# Side-chain swaps in a minibinder against a Rhizophagus peptidase A1 domain-containing protein

The surface this binder covers is a patch of strands and neighbouring loops, plus a little helix, with aromatic and charged side chains close together. It belongs to a peptidase A1 domain-containing protein from Rhizophagus. All structures and effects here come from computation, not from experiment.

Target sequence: MAYVECKIWPYSISLYDYDIQGRVMKEGRIPHYTTKALIDTSSYKNFVRKSVVDKLGIKYNMPPKDSPFYDPNVLGYTNIELSFQYKGEDSLVSGSDDTDFVVVEEPKADLVFGLQWLWLREAKIDIMKKGIRIFGNFVPFVKK

Starting binder, 66 residues: MRRRPTPEEKAARKAEAFARAEALARELGKTIDPSVIDEQLDFSFEMNLSFDFAISMIEAYIRALR

Structure prediction before any mutation:
């Protein structure tokens, strides 16, 4: 199973505003969560574990029950800001990524990246170097 | 989090989503209700979901039509 390390940010780190800055000054640094995400070519969409989003206070919702997009097997949908530690020529380089997730109770991992996410980021899995390139930036695989 | 779209950007995304949905429906020999597309885009704007995510949901809906 191919896992990568990433950080989940409950607030936008690229669109920092006065409310977020005020919270940081009172409550310390902006909280984040480091976890392992599964690269899953057998699924199309991304998934996030409910307990992870609840722990971070990340809001999610479902379309109305009479909507053709309602799905009783799904808890809701959300957008999450992520960051990765990319390995560069001389140093690690971090970057941010806004990713949409299907919220479910028991996904295969805390975060699961599916084929759509991989395709949109021009992902290249490198078995020999044990990692994945996302927009040309190398992210090494990690143990579960 | 991604920046939320302006009213002009929302209108442009709805127009593109409808055009792509009509093209797919025509390709598959199916008829779509425009209000379903409008509702999905409104939900996506409310939840700050990407246009690509919204389109993938719309396309799955169209493929599942009888």

The binder lays helices 2 and 3 against target P68, F69 and Y77, while the loop between them and its N-terminal tail both reach target D100. Each variant is built on, and compared with, the best design so far, which I call the template.

## L49N/I58V

Under L49N/I58V, the predicted affinity drops sharply. Binder L49, in the connecting loop, rests against target Y77, T78 and D100, while I58 in helix 3 only grazes target F69. The variant has no reliable binding pose. Trading a well-packed leucine for a polar amide is the likelier cause, though the two swaps can't be separated.

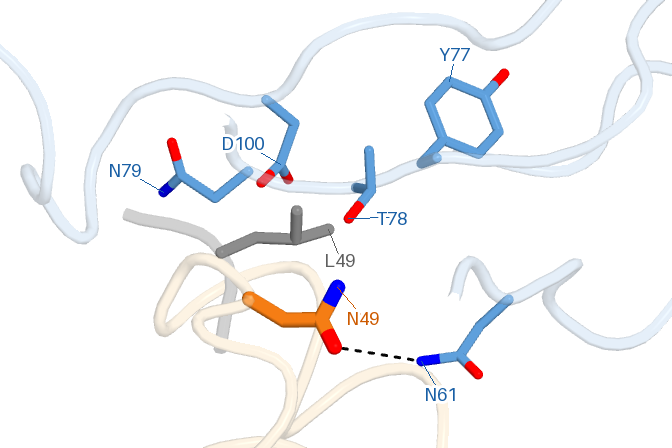
L49N beside target Y77, T78 and D100, with the old side chain in gray, the new one in orange and target residues in blue. In every panel, a dashed line is a polar contact in that particular model; the description keeps to bonds found in a majority of the models.

## F53V/M57I

If F53V/M57I is tested, it should come out far behind the template. Both positions are in helix 3: F53 lies against target Y77, D100 and V102, and M57 against F69 and Y77. The variant can't be placed with confidence. Valine and isoleucine are still hydrophobic, but they have less reach and branch near the backbone, so they probably fill this space poorly.

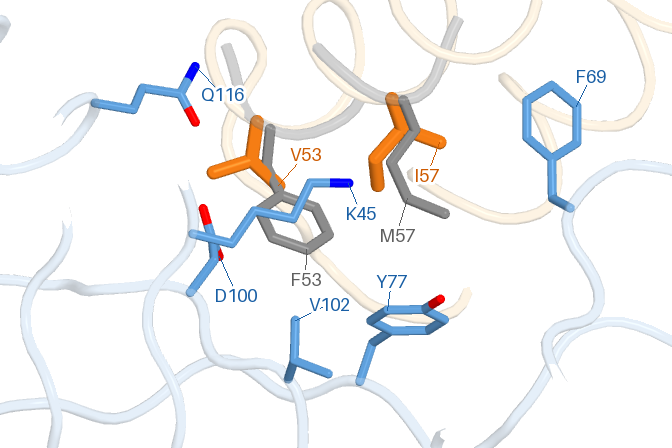
F53V/M57I laid onto the template's pose, near target F69, Y77, D100 and V102.

## M1G/M47V

For the M1G/M47V variant, the predicted affinity improves. Binder residue 1 hydrogen-bonds to target S12 and E81 through its backbone, and glycine keeps both bonds while adding one to S14. At the end of helix 2, M47 touches target Y60 and N61, whereas valine touches only N61. Binder I58 also settles onto target F69.

A more flexible terminus may position its backbone better, but either swap could be responsible. M1G/M47V becomes the template.

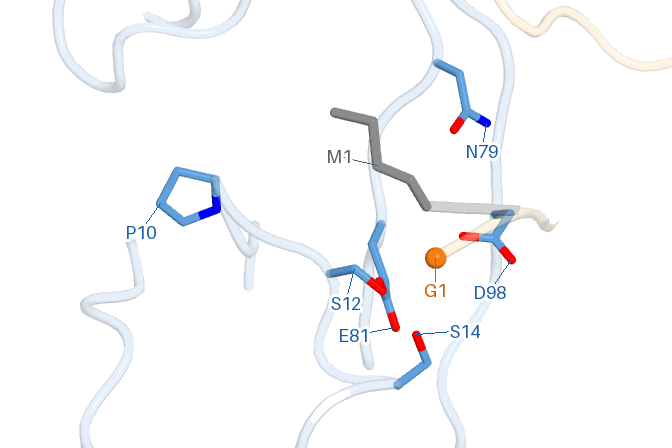
M1G with target S12, S14 and E81.

## S50M/F53M

Under S50M/F53M, the modelled affinity falls steeply. Binder S50, in the connecting loop, hydrogen-bonds to target D100 through both backbone and side chain, and F53 now touches K45 as well as Y77, D100 and V102. No dependable pose emerges for the variant. Methionine offers neither serine's hydroxyl nor phenylalanine's flat face, and either loss could matter.

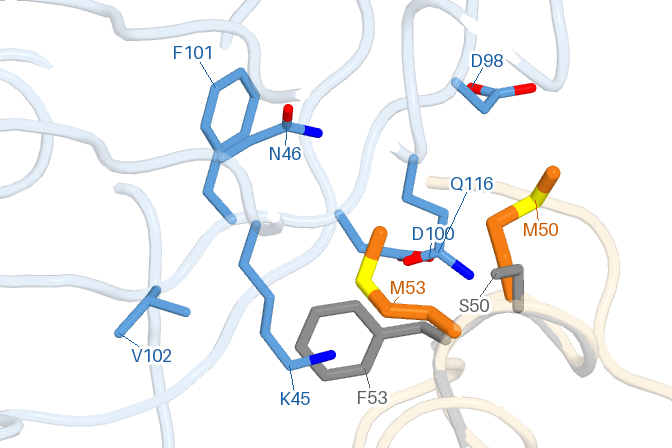
S50M/F53M laid onto the template's pose, near target K45, D100 and V102.

## F53M/M57Q

If F53M/M57Q is tested, it should trail the template by a wide margin. Of the target residues that F53 covers, M53 keeps only D100. Q57 holds on to F69 but loses Y77, so neither position packs on that tyrosine any more.

Farther off, binder R2 loses its salt bridge to target D100 and its hydrogen bond to the D98 backbone, and binder D52 loses its backbone bond to target Q116. My reading is that the packing of helix 3 helps hold these polar contacts in register.

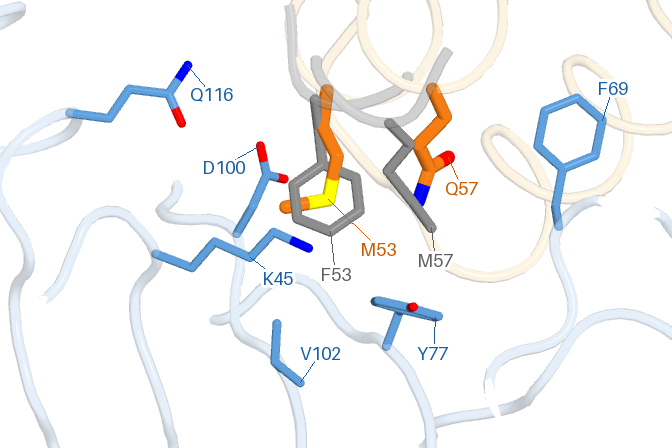
F53M/M57Q with target K45, F69, Y77, D100 and V102.

## V36L/F43M

For the V36L/F43M variant, the computed affinity declines heavily. In helix 2, V36 sits on target P68 and F69, and F43 spans N61, M62, P63 and Y77. Leucine retains just P68 and methionine just N61.

The binder shifts, breaking the hydrogen bonds from G1 to target S12, R2 to D98 and D52 to Q116. Both swaps stay hydrophobic, so shape seems to matter here as well as greasiness.

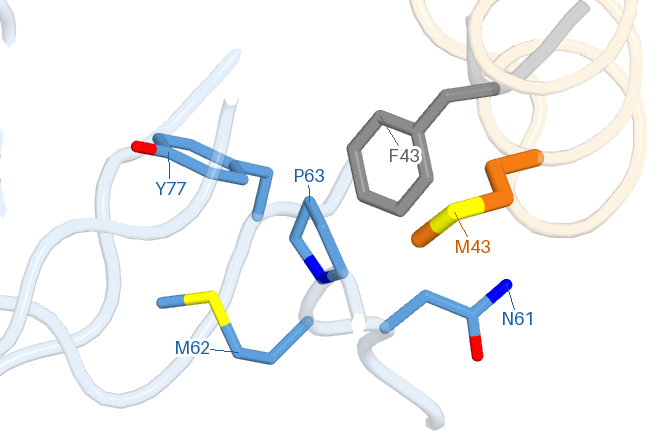
F43M with target N61, M62, P63 and Y77.

## F43M/V47F

Under F43M/V47F, the expected affinity moves far downward. This takes away the ring that bridges target N61, M62, P63 and Y77, and adds one a turn later, where binder V47 touches N61. The resulting pose is too uncertain to read. A ring at 47 apparently can't stand in for the one at 43, and it may add crowding of its own.

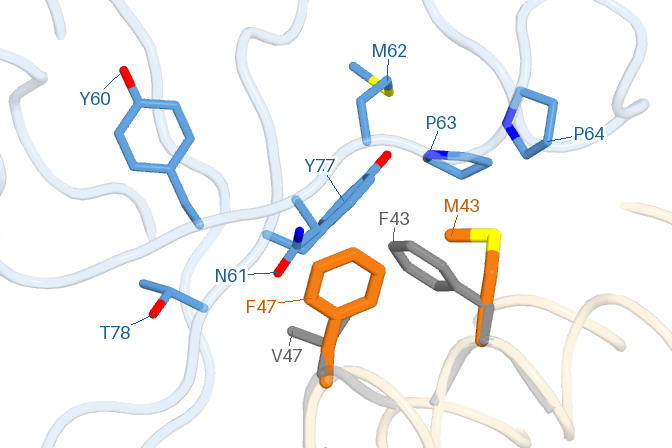
F43M/V47F laid onto the template's pose, near target N61, M62, P63 and Y77.

## V36L/Q40N

If V36L/Q40N is tested, it should finish well behind the template. Binder V36 packs against target P68 and F69, and Q40, one turn along helix 2, also leans on F69. After the swaps, L36 merely brushes target D66 and N40 brushes S67.

The binder moves, and helix 3 suffers too: D52 loses its bond to target Q116, M57 leaves Y77 and I58 leaves F69. One side chain grows by a carbon and the other shrinks by one, which suggests a close fit around this target loop.

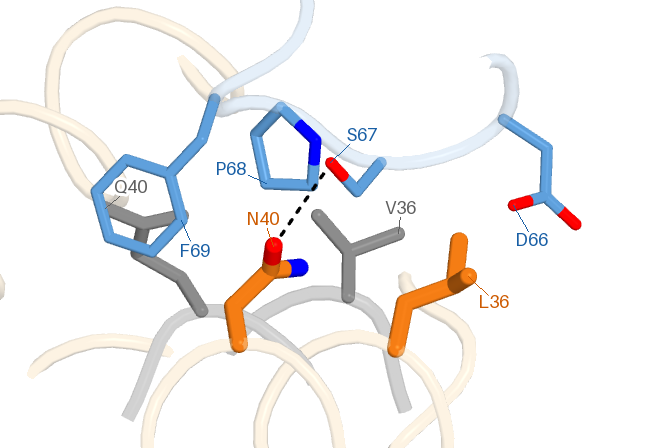
V36L/Q40N with target D66, S67, P68 and F69.

## F43Y/F53L

For the F43Y/F53L variant, the predicted affinity declines greatly. Both binder phenylalanines contact target Y77, and with both replaced there is no trustworthy pose. Tyrosine adds a hydroxyl that needs room and a partner, while leucine gives up the aromatic face. The change at 53 could explain the result alone, so tyrosine at 43 remains an open question.

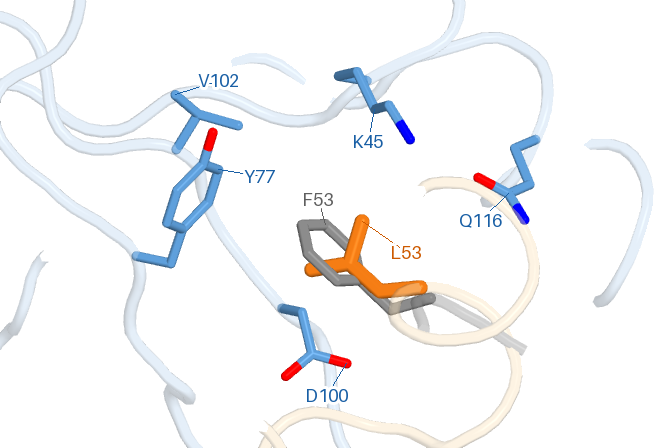
F53L with target K45, Y77, D100 and V102.

## F53L/Y61F

Under F53L/Y61F, the modelled affinity goes a long way down. Binder Y61, late in helix 3, lies on target P68 and F69, and phenylalanine removes only its hydroxyl. Even so, the variant finds no convincing placement. Suspicion falls on leucine covering less of the target's K45, Y77 and V102 surface, although F53L is never tried alone.

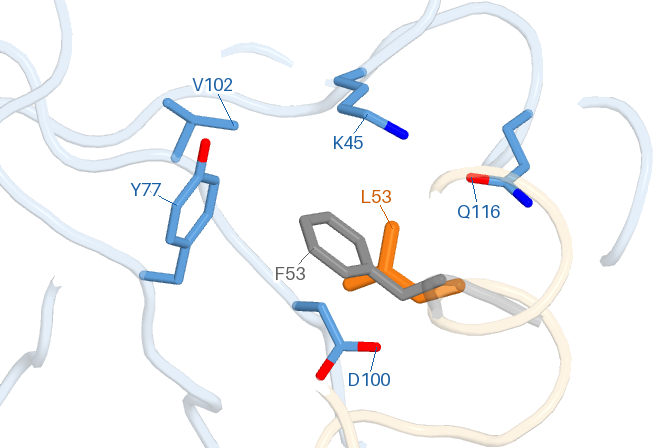
F53L laid onto the template's pose, near target K45, Y77, D100 and V102.

## F43N/L49N

If F43N/L49N is tested, it should land far below the template. Binder F43 and L49 both put hydrocarbon against target Y77, from helix 2 and the connecting loop respectively. With two asparagines, the binding mode is unresolved. Small amides would cover less of the ring, and they are costly to bury without hydrogen-bond partners.

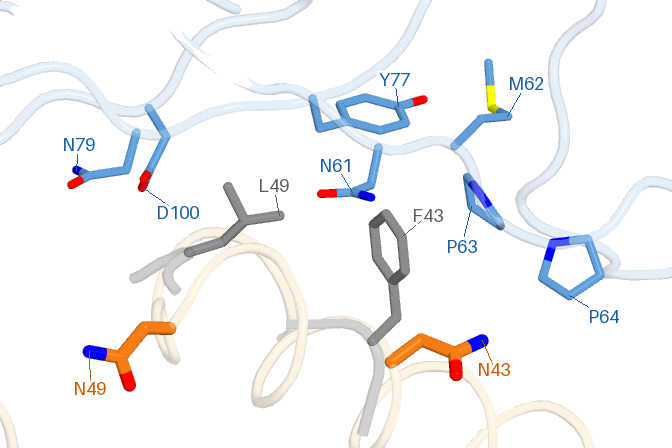
F43N/L49N laid onto the template's pose, near target N61, P63, Y77 and D100.

## G1E/F53R

For the G1E/F53R variant, the computed affinity declines severely. G1E puts an acid where the binder's backbone bonds to target S12, S14 and the acidic E81. F53R might in principle pair with target D100, but it also brings a positive charge near K45 and onto Y77 and V102. No credible pose results, so repulsion and the cost of burying a charge are only plausible explanations.

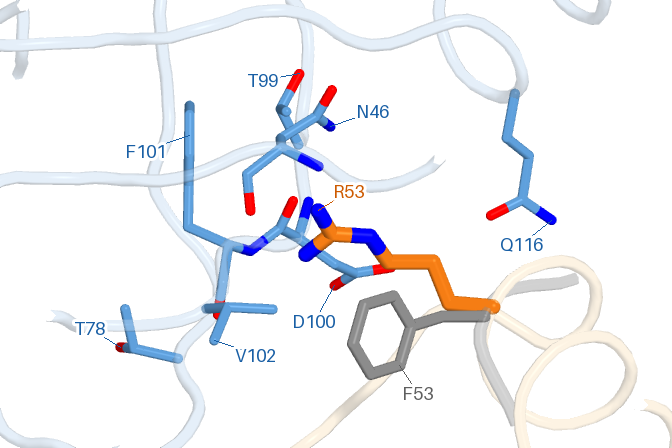
F53R laid onto the template's pose, near target D100, V102 and Q116.

## E46F/A60E

Under E46F/A60E, the predicted affinity moves upward. Neither binder E46 in helix 2 nor A60 in helix 3 has a lasting contact with the target. Now F46 packs against target N61, and E60 forms a salt bridge with target K45. Binder M57 also picks up K45, while I58 lets go of F69.

The pair seems to extend the interface while leaving its centre intact, though I can't divide the credit between ring and charge. Both swaps join the template.

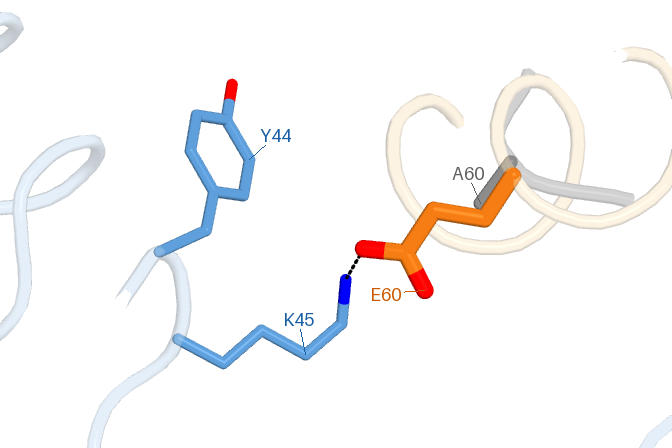
A60E with target Y44 and K45.

## S50H/M57Q

If S50H/M57Q is tested, it should rank far behind the new template. Binder S50 bonds to target D100, and M57 now lies against K45, F69 and Y77. The variant's position on the target is uncertain. Histidine can donate a hydrogen bond but may be too bulky for serine's spot, and glutamine puts a polar tip between aromatic rings.

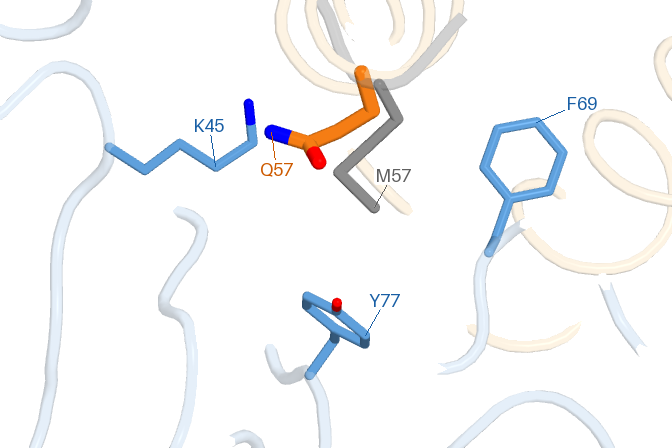
M57Q laid onto the template's pose, near target K45, F69 and Y77.

## L49S/Y61V

For the L49S/Y61V variant, the expected affinity declines markedly. Binder L49 covers part of target Y77, T78 and D100, and Y61 covers P68 and F69. Both replacements are much smaller, and no well-defined complex is predicted. Stripping packing from two separate places probably leaves too little to seat the binder.

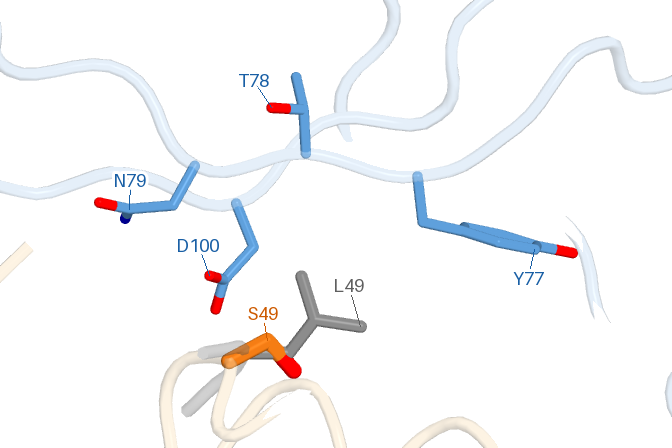
L49S laid onto the template's pose, near target Y77, T78 and D100.

## R2F/N48W

Under R2F/N48W, the predicted affinity moves sharply downward. In the binder's tail, R2 packs on target D98, hydrogen-bonds to its backbone and forms a salt bridge with D100. Loop residue N48 only skims target N79 and D100. The variant has no reliable pose, plausibly because phenylalanine can't replace arginine's polar bonds, or because tryptophan crowds this acidic patch.

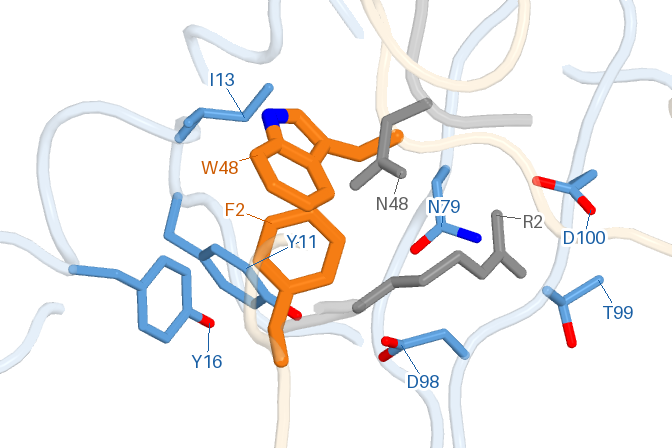
R2F/N48W with target N79, D98 and D100.

## What this target wants from a binder

The best design carries M1G/E46F/M47V/A60E. It is predicted to bind far better than the start, with a confidently modelled interface.

Final sequence: GRRRPTPEEKAARKAEAFARAEALARELGKTIDPSVIDEQLDFSFFVNLSFDFAISMIEEYIRALR

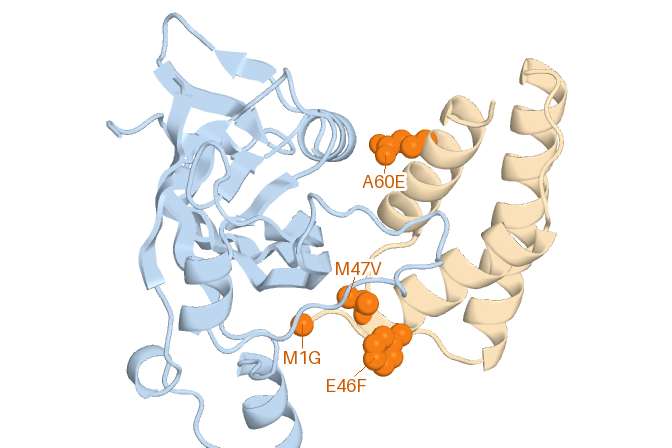
The whole final complex, with the target in pale blue, the binder in pale orange and side chains that differ from the start as orange spheres.

The predictions favor a hydrophobic centre around target Y77, with binder phenylalanines at 43 and 53, leucine at 49 and methionine at 57. On target P68 and F69, they favor keeping the compact V36, the longer Q40 and the aromatic Y61. Target D100 is best served by a positive charge and a small hydroxyl, supplied by binder R2 and S50, while the backbone of binder D52 bonds to target Q116.

The modelled gains come at the edges: glycine at binder position 1 together with valine at 47, and a ring at 46 against target N61 together with an acid at 60 facing target K45. In the final model, binder S56 also hydrogen-bonds to K45, and binder E39 to target S67.

The predictions argue against shrinking the central side chains, making them polar or charged, and replacing the partners of D100 with bulky or nonpolar groups. Even mild-looking swaps fare badly in these combinations. Since every variant changes two positions, the evidence is strongest where different pairings agree, above all at binder 53 and 43.